Designing a minibinder against a Prochlorococcus marinus putative acetyltransferase

Target sequence: MKNFKIITHAQGAPGLRIFGIGPNFMPTQGLKKLQELFNNNAFWAQKRTQGDIKVMLANSQVIVTAWENEKLIGFGRATTDKCFRATLWDVIVSNEFRNKGIGKKLLIEIMNSKSINNVEKVYLFSTKSVDFYKSMGFNSTVPQQPLVRNIEKMSIRNRK

Starting binder sequence: MSYKGDGLKIIYKKLGTKEFPDPDNPGKTITKDIYNAIVQLTDPDDPDKIVFEQELIVPVKNDDDPDDEDLIDGIEEMVLKEEAEKLQ

Predicted starting complex, target first:
């Protein structure tokens, strides 16, 4: 993987979202490939429809992808108000390409983004990659505790 | 799509209208506006630099004053339809 390329997309990734554009600004069915990357490598992100992925991309301020030629091998995104807080989401490296520094490069590109590089705090949630993020300067000991509320799909309750 | 101006430009002109079969009402039609749209992707670091361009003929739901979101939705639908037809 010495020849992989990182792409930092425009906000909302219109090329990827609309035309499936990947390396060298060429259409390559990138949205389908992203869906497959999630399904094959992200236990938390299974069965996201292409429509939902479009919405996800459109509402993300930082989007980076990693490619070996036309093969999508990594992804990461962040949401942010651009001045105070940002959250990292869905940092994924294809299982076949792990331990080759791709995750570190994706994270560096996100953290150096103009949308992120002046915020006060960057958050993330990790189940299995805590040591990786600690090595990148994230801390697991914070006075604040994350709280979660599960949201039921309200369309079931509101259907007539 | 709601995101505009960052990496995306659309130049469009209404060509007329056309009737299409209404999938929800067999035997009936729905009228759509037909646009010529030139979609330009720009470099995020240089909005004057066009890095990809495609011209499309786009049916758009016939509203009295369709906005840019209506046009983007039509563009996305056309791209998905063309990709599906290539797989058949």
């Amino acid at each position: 993987m010495k020849n992989f390329k990182i792409i930092t997309h425009a906000q909302g990734a219109p090329g990827l979202r609309i035309f499936g554009i990947g390396p060298n600004f060429m259409p390559t069915q990138g949205l389908k490939k992203l869906q497959e990357l999630f399904n094959n490598n992200a236990f938390w992100a299974q069965k996201r429809t292409q429509g939902d992925i479009k919405v996800m991309l459109a509402n993300s301020q930082v989007i980076v992808t990693a490619w070996e030629n036309e093969k999508l091998i990594g992804f990461g995104r962040a949401t942010t108000d651009k001045c105070f807080r940002a959250t990292l989401w869905d940092v994924i490296v294809s299982n076949e390409f792990r331990n080759k520094g791709i995750g570190k490069k994706l994270l560096i590109e996100i953290m150096n983004s103009k949308s992120i590089n002046n915020v006060e705090k960057v958050y993330l949630f990790s189940t299995k990659s805590v040591d990786f993020y600690k090595s990148m300067g994230f801390n697991s000991t914070v006075p604040q505790q994350p709280l979660v509320r599960n949201i039921e799909k309200m369309s079931i309750r509101n259907r007539k | 799509m709601s995101y505009k101006g960052d990496g995306l430009k659309i130049i469009y002109k209404k060509l007329g209208t056309k009737e299409f079969p209404d999938p929800d009402n067999p035997g009936k039609t729905i009228t759509k506006d037909i646009y010529n749209a030139i979609v330009q992707l720009t470099d995020p670091d240089d909005p004057d630099k066009i890095v990809f361009e495609q011209e499309l003929i786009v049916p758009v739901k016939n509203d009295d004053d369709p906005d840019d979101e209506d046009l983007i939705d039509g563009i996305e639908e056309m791209v998905l339809k063309e990709e599906a037809e290539k797989l058949q």

The site on the target, a putative acetyltransferase from Prochlorococcus marinus, is largely hydrophobic. Target Pro14, Gly15, Ile18 and Phe19 lie on a helix, while Ile21, Phe25 and Pro27 lie in strands. A loop carrying His9, Ala10 and Gln11 and two positively charged helical residues, Arg17 and Lys54, add polar character.

The binder has 88 residues and meets the site mainly with its strands and a helix. Initially, its Val39, Phe52, Gln54 and Val79 gather around target Phe19, with Phe52 also reaching target Ile21 and Pro27. Binder Leu8 and Leu41 rest against the target helix, binder Val51 against target Phe25, and binder Pro44 against target Ala10. Binder Glu76 forms salt bridges with target Arg17 and Lys54.

All structures and binding effects described here are computed predictions, not experimental measurements. Each trial edits the best design so far, called the parent sequence, and is compared with it.

Trial 1. With Glu53→Leu in the binder's fourth strand and Gly74→Leu in its helix, predicted binding is reduced. Neither original residue has a steady contact with the target, and the variant cannot be placed reliably, so contacts do not explain the loss. An effect on the binder's own fold is possible.

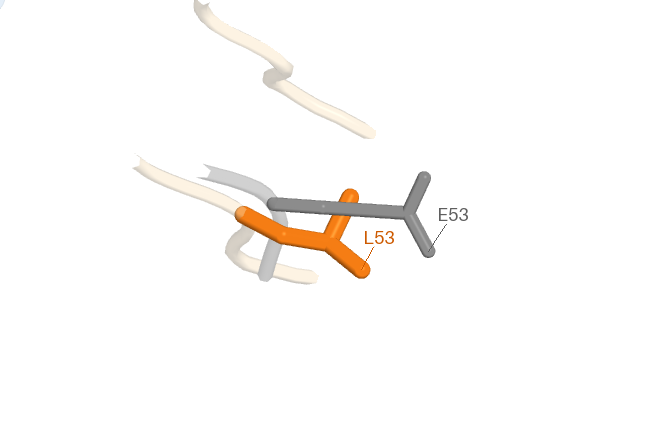
Glu53→Leu overlaid on the parent pose, with the old side chain gray and the new one orange; target residues, blue in close-ups, are too distant to appear. Only one of the repeated predictions is pictured each time, with dashes for its possible hydrogen bonds; the text counts only contacts that most of the models share.

Trial 2. Combining Asp6→Tyr in a loop, Leu41→Ile in the third strand and Leu80→Arg in the helix makes computed binding go down. The new binding geometry is uncertain. Isoleucine branches closer to the backbone than leucine and may fit less well against target Pro14 and Gly15, while arginine could be repelled by nearby target Lys54. Binder Asp6 only grazes the target in the parent sequence.

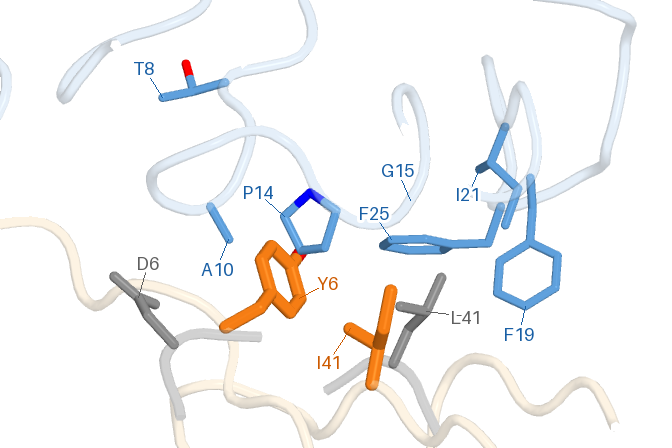
Asp6→Tyr and Leu41→Ile overlaid on the parent pose, with target residues including Ala10, Pro14, Gly15 and Phe19.

Trial 3. The predicted effect of Pro44→Phe and Phe52→Gln is negative. In the parent sequence, the loop proline touches target Ala10, and the strand phenylalanine spans target Phe19, Ile21 and Pro27. No dependable pose emerges for the variant. A polar amide seems a poor match for that hydrophobic patch, though removing proline may also loosen the loop.

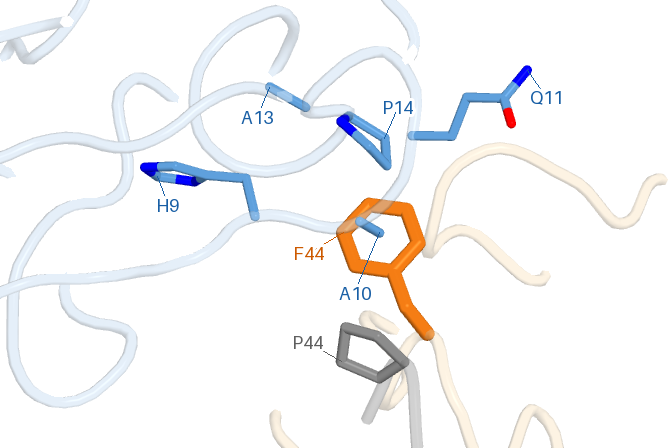
Pro44→Phe overlaid on the parent pose, near target His9, Ala10 and Gln11.

Trial 4. A variant carrying Met1→Leu and Val79→Arg is predicted to bind worse. Binder Met1, in the first strand, has no lasting target contact, whereas helical Val79 lies against target Phe19. Putting a long, charged side chain there is the likelier cause, but the edits are not separated and the new contacts are unresolved.

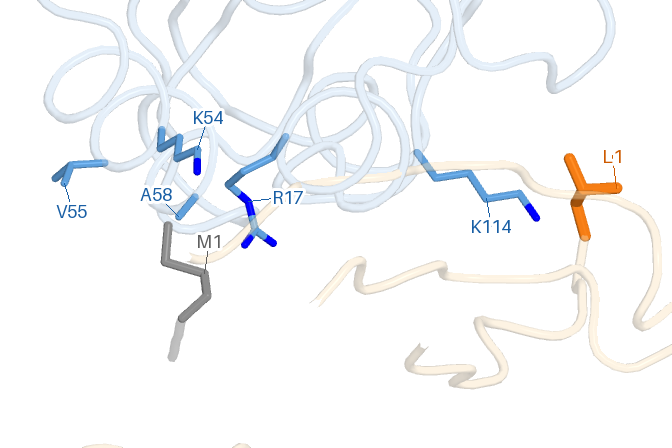
Met1→Leu overlaid on the parent pose, with target residues including Arg17, Lys54 and Val55.

Trial 5. The neighboring loop edits Asp6→Thr and Gly7→Tyr are predicted to destabilize the complex. Both original residues only brush the target around Ala10 and Pro14, and the variant has no clear placement. Glycine allows backbone angles that other residues resist, so tyrosine might distort the loop.

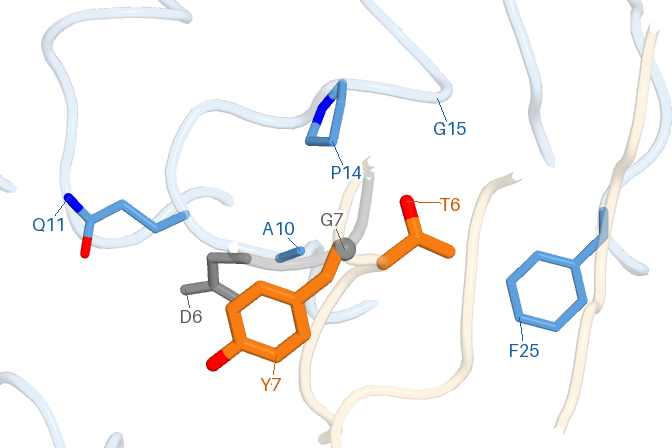
Asp6→Thr and Gly7→Tyr overlaid on the parent pose, near target Ala10, Gln11 and Pro14.

Trial 6. After Tyr3→His and Gln54→Tyr, computed binding goes down. Binder Tyr3, in the first strand, makes no consistent contact, while Gln54, in the fourth, leans on target Phe19. An aromatic partner for phenylalanine is chemically reasonable, but the variant yields no trustworthy pose to show whether the ring fits.

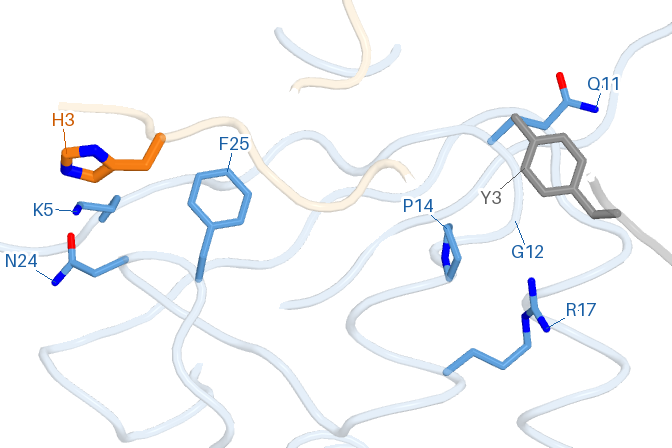
Tyr3→His overlaid on the parent pose, with target residues including Gln11, Pro14 and Arg17.

Trial 7. The helix receives Glu76→Val and Val79→Asn, and predicted binding is reduced. Binder Glu76 pairs with target Arg17 and Lys54 and also touches Ile18; valine cannot make those salt bridges. Asparagine, meanwhile, offers target Phe19 a polar neighbor in place of a hydrophobic one. Either change could matter, and the resulting geometry is uncertain.

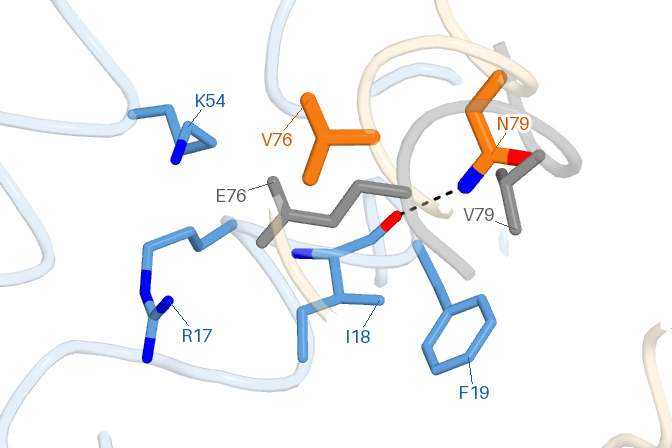
Glu76→Val and Val79→Asn with target Arg17, Ile18, Phe19 and Lys54.

Trial 8. Two loop edits, Asp6→Ser and Pro44→Trp, have a negative predicted effect. Binder Asp6 has only glancing contacts to lose, but Pro44 sits against target Ala10. The variant cannot be positioned with confidence. As in trial 3, a large aromatic residue may suit binder position 44 poorly, although both trials include another edit.

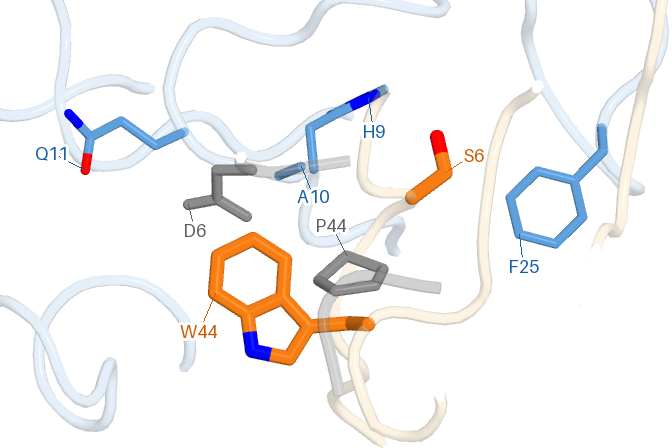
Asp6→Ser and Pro44→Trp overlaid on the parent pose, with target His9, Ala10, Gln11 and Phe25.

Trial 9. With Gly7→Asn in a loop and Glu83→Arg in the helix, the design is predicted to bind worse. The glycine skims target Ala10 and Pro14, and the glutamate just reaches target Phe19. Without a reliable new pose, these faint contacts explain little. Both replacements of binder Gly7 accompany a loss, which hints at a backbone role.

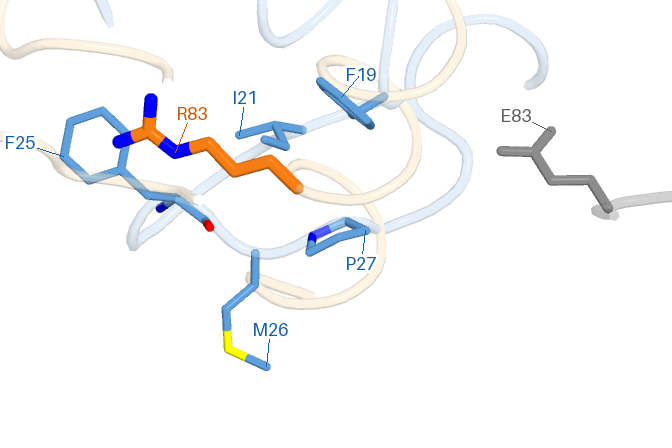
Glu83→Arg overlaid on the parent pose, with target residues including Phe19, Ile21 and Pro27.

Trial 10. Val79→Thr and Leu80→Met, adjacent in the helix, are predicted to destabilize the complex. Threonine resembles valine in shape but would bring a hydroxyl to target Phe19, while binder Leu80 only fringes target Gln50 and Lys54. The new contacts are undetermined. All three more polar replacements of binder Val79 accompany losses, suggesting a hydrophobic preference. The starting design remains the parent sequence.

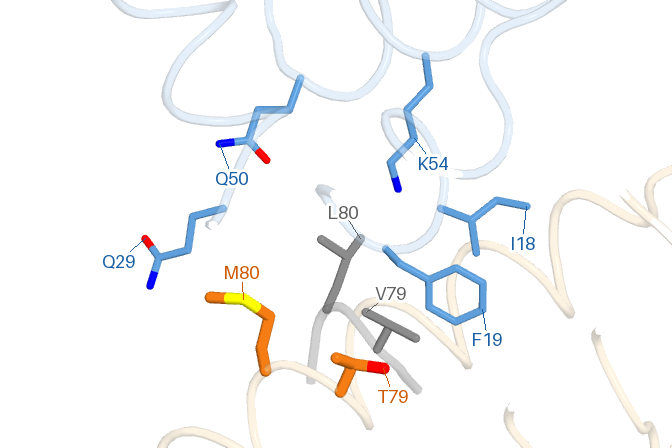
Val79→Thr and Leu80→Met with target residues including Phe19, Gln50 and Lys54.

Trial 11. With Val51→Met in the fourth strand and Leu80→Asp in the helix, predicted binding is greatly improved. The longer, more flexible methionine keeps the contact with target Phe25, and aspartate turns a marginal contact with target Lys54 into a salt bridge. The binder also shifts: its Asp6 gains a hydrogen bond to the backbone of target Gln11, and its Leu41 reaches target Phe19. Charge pairing and better packing may both contribute, but neither edit is tested alone. Both enter the parent sequence.

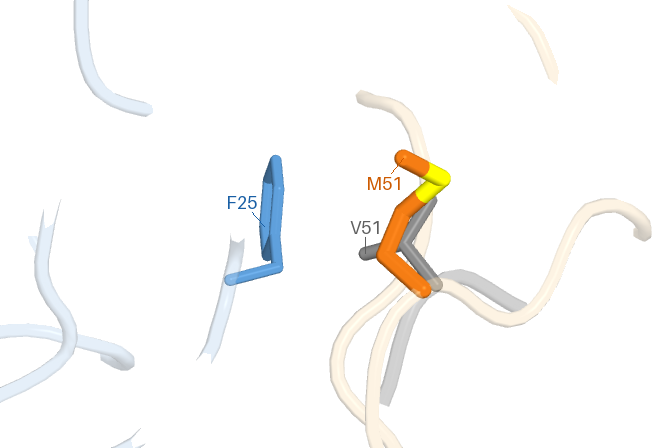
Val51→Met beside target Phe25.

Trial 12. Three strand edits, Asp33→Asn, Gln54→Arg and Val60→Ile, leave predicted binding essentially unchanged. Arginine lies against target Phe19 as glutamine does, and binder positions 33 and 60 have no steady target contact before or after. Elsewhere, binder Asp6 loses its packing with target Ala10, and binder Leu41 with target Phe19. The variant is not kept.

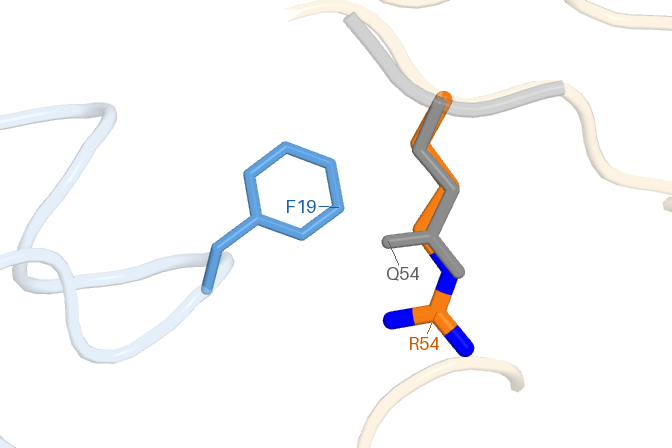
Gln54→Arg beside target Phe19.

Trial 13. Gln54→Arg and Val60→Ile return with the loop edit Asp63→Ser, and computed binding goes up. Arginine again preserves the contact with target Phe19, while neither of the other positions engages the target. Relative to trial 12, the difference lies in gaining binder Ser63, keeping Asp33, or both, and direct contacts at those positions offer no explanation. All three edits are carried forward.

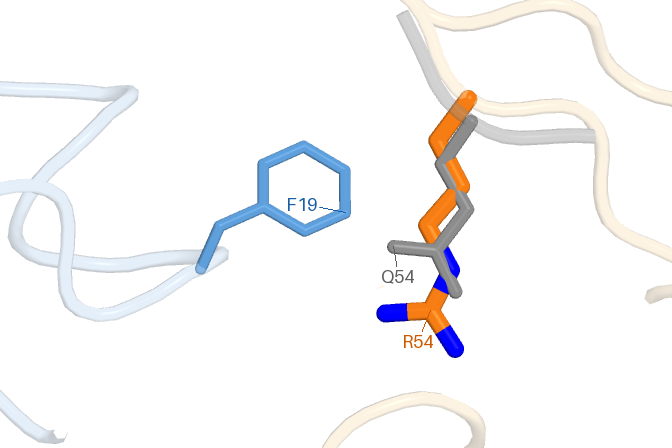
Gln54→Arg with the side chain of target Phe19.

Trial 14. The strand edits Leu41→Phe and Phe52→Leu give a design predicted to bind far worse. In the parent sequence, both residues touch target Phe19, Ile21 and Phe25, with the leucine extending to target Pro14 and Gly15 and the phenylalanine to target Pro27. The swap preserves composition, yet no convincing pose survives. Hydrophobicity alone seems insufficient: the ring may crowd one position and leave a gap at the other.

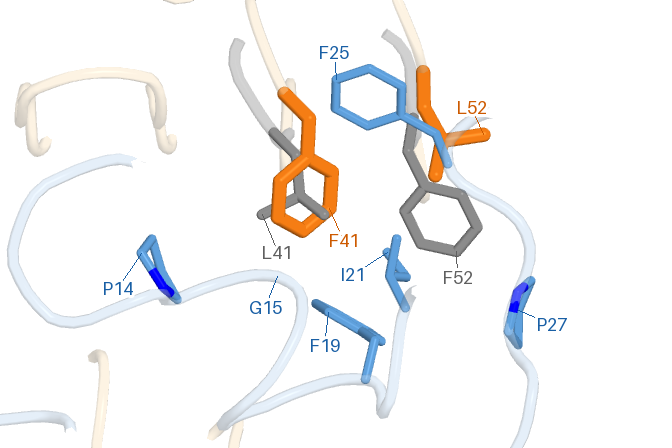
Leu41→Phe and Phe52→Leu with target Pro14, Gly15, Phe19, Ile21, Phe25 and Pro27.

Trial 15. For Lys4→Glu in the first strand and Met78→Gln in the helix, the predicted effect is positive. Neither position holds a target contact in either design, so the interface gives no direct explanation. A more negative binder might suit a site bearing Arg17 and Lys54, or the binder's fold might benefit. Both edits join the parent sequence.

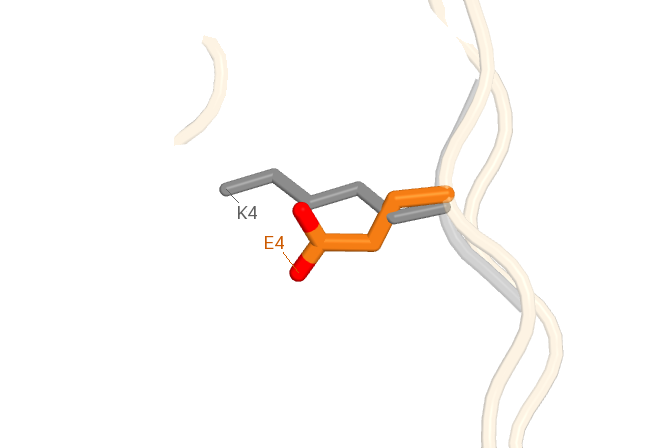
Lys4→Glu, with no target residue near enough to be drawn.

Trial 16. Following Pro44→Val and Asp80→Met, predicted binding is about the same. Compact valine maintains the loop's contact with target Ala10. Methionine gives up the helix's salt bridge from position 80 and scarcely reaches target Lys54. That bridge may therefore matter less than trial 11 suggests, unless valine compensates for its loss. Neither edit is retained.

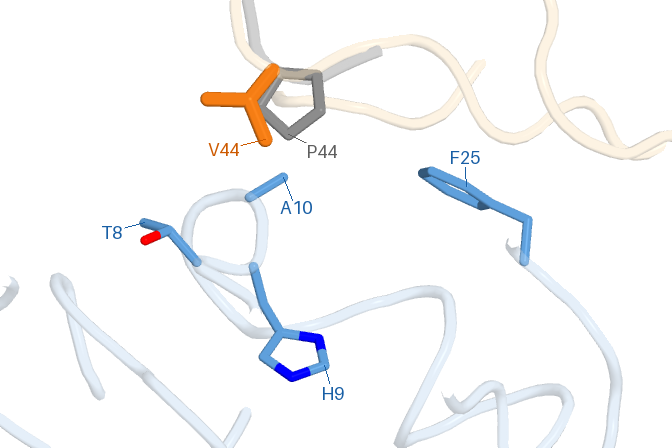
Pro44→Val with target Thr8, His9, Ala10 and Phe25.

Trial 17. Phe52→Val and Arg54→Lys, both in the binder's fourth strand, reduce predicted binding. Both new residues still touch target Phe19, but valine falls short of target Ile21 and Pro27. The pose moves, bringing binder Tyr3 onto target Pro14 and letting binder Asp6 pack against and hydrogen-bond to target His9. In exchange, binder Asp6, Leu8 and Leu41 lose packing with target Gln11, Ile18 and Gly15, respectively. The new contacts apparently do not make up for the lost ones, and the parent sequence stands.

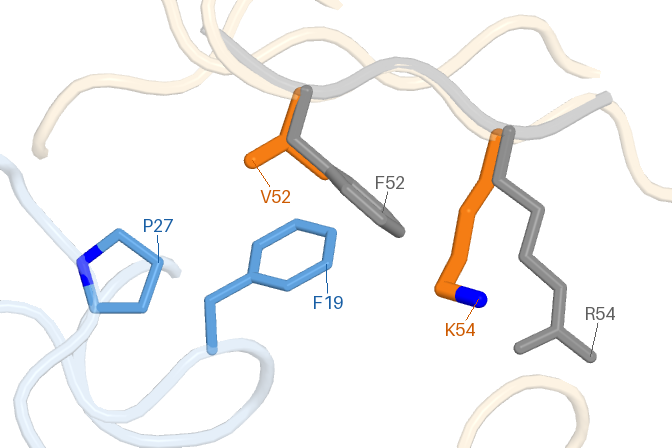
Phe52→Val and Arg54→Lys with target Phe19 and Pro27, the parent binder overlaid on the new pose.

Trial 18. Together, Leu8→Gly and Phe52→Ile are predicted to destabilize the complex severely. Glycine removes the second-strand side chain that covers target Pro14 and Ile18, and may weaken the strand itself. Isoleucine lacks the broad ring that spans target Phe19, Ile21 and Pro27. The variant has no credible placement, and the loss cannot be divided between the edits. Both are discarded.

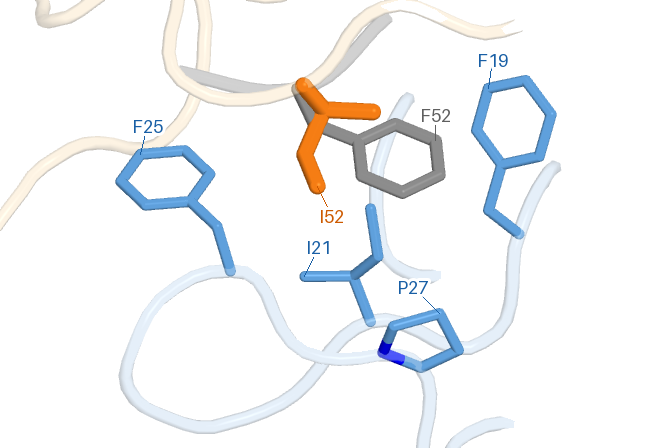
Phe52→Ile with target Phe19, Ile21, Phe25 and Pro27.

The best design overall comes from trial 15 and is predicted to bind far better than the start, with a confidently modelled interface. It carries Lys4→Glu, Val51→Met, Gln54→Arg, Val60→Ile, Asp63→Ser, Met78→Gln and Leu80→Asp.

Final binder sequence: MSYEGDGLKIIYKKLGTKEFPDPDNPGKTITKDIYNAIVQLTDPDDPDKIMFERELIVPIKNSDDPDDEDLIDGIEEQVDKEEAEKLQ

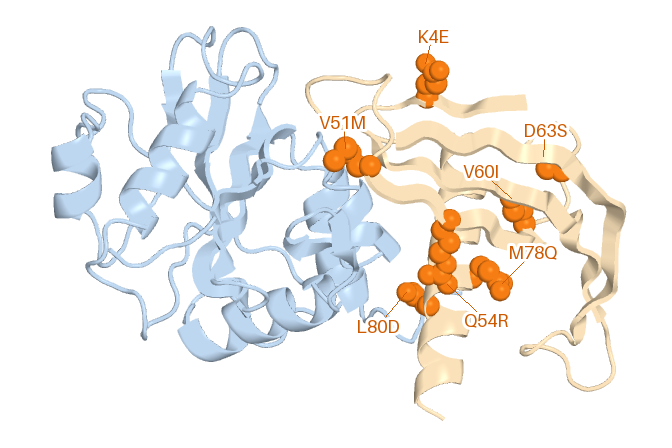
The whole final complex, with the target pale blue, the binder pale orange and side chains that differ from the start as orange spheres.

Against this target, the predictions favor a closely fitted hydrophobic surface around target Phe19, supplied by binder Val39, Leu41, Phe52 and Val79. An aromatic ring appears to suit binder position 52 and a small nonpolar side chain position 79: every replacement of either accompanies reduced predicted binding, though always alongside another edit. Binder Leu8 extends this surface to target Pro14 and Ile18, and binder Met51 to target Phe25. Binder position 54 accommodates glutamine or arginine, and position 44 a compact proline or valine.

For the charged part of the site, the predictions favor acidic partners, with binder Glu76 facing target Arg17 and binder Asp80 facing target Lys54, although the latter pair appears replaceable. They weigh against polar residues in the hydrophobic patch, smaller side chains at binder positions 8 and 52, bulky rings at 41 and 44, and replacement of Gly7, with the caution that each of these lessons comes from combined edits.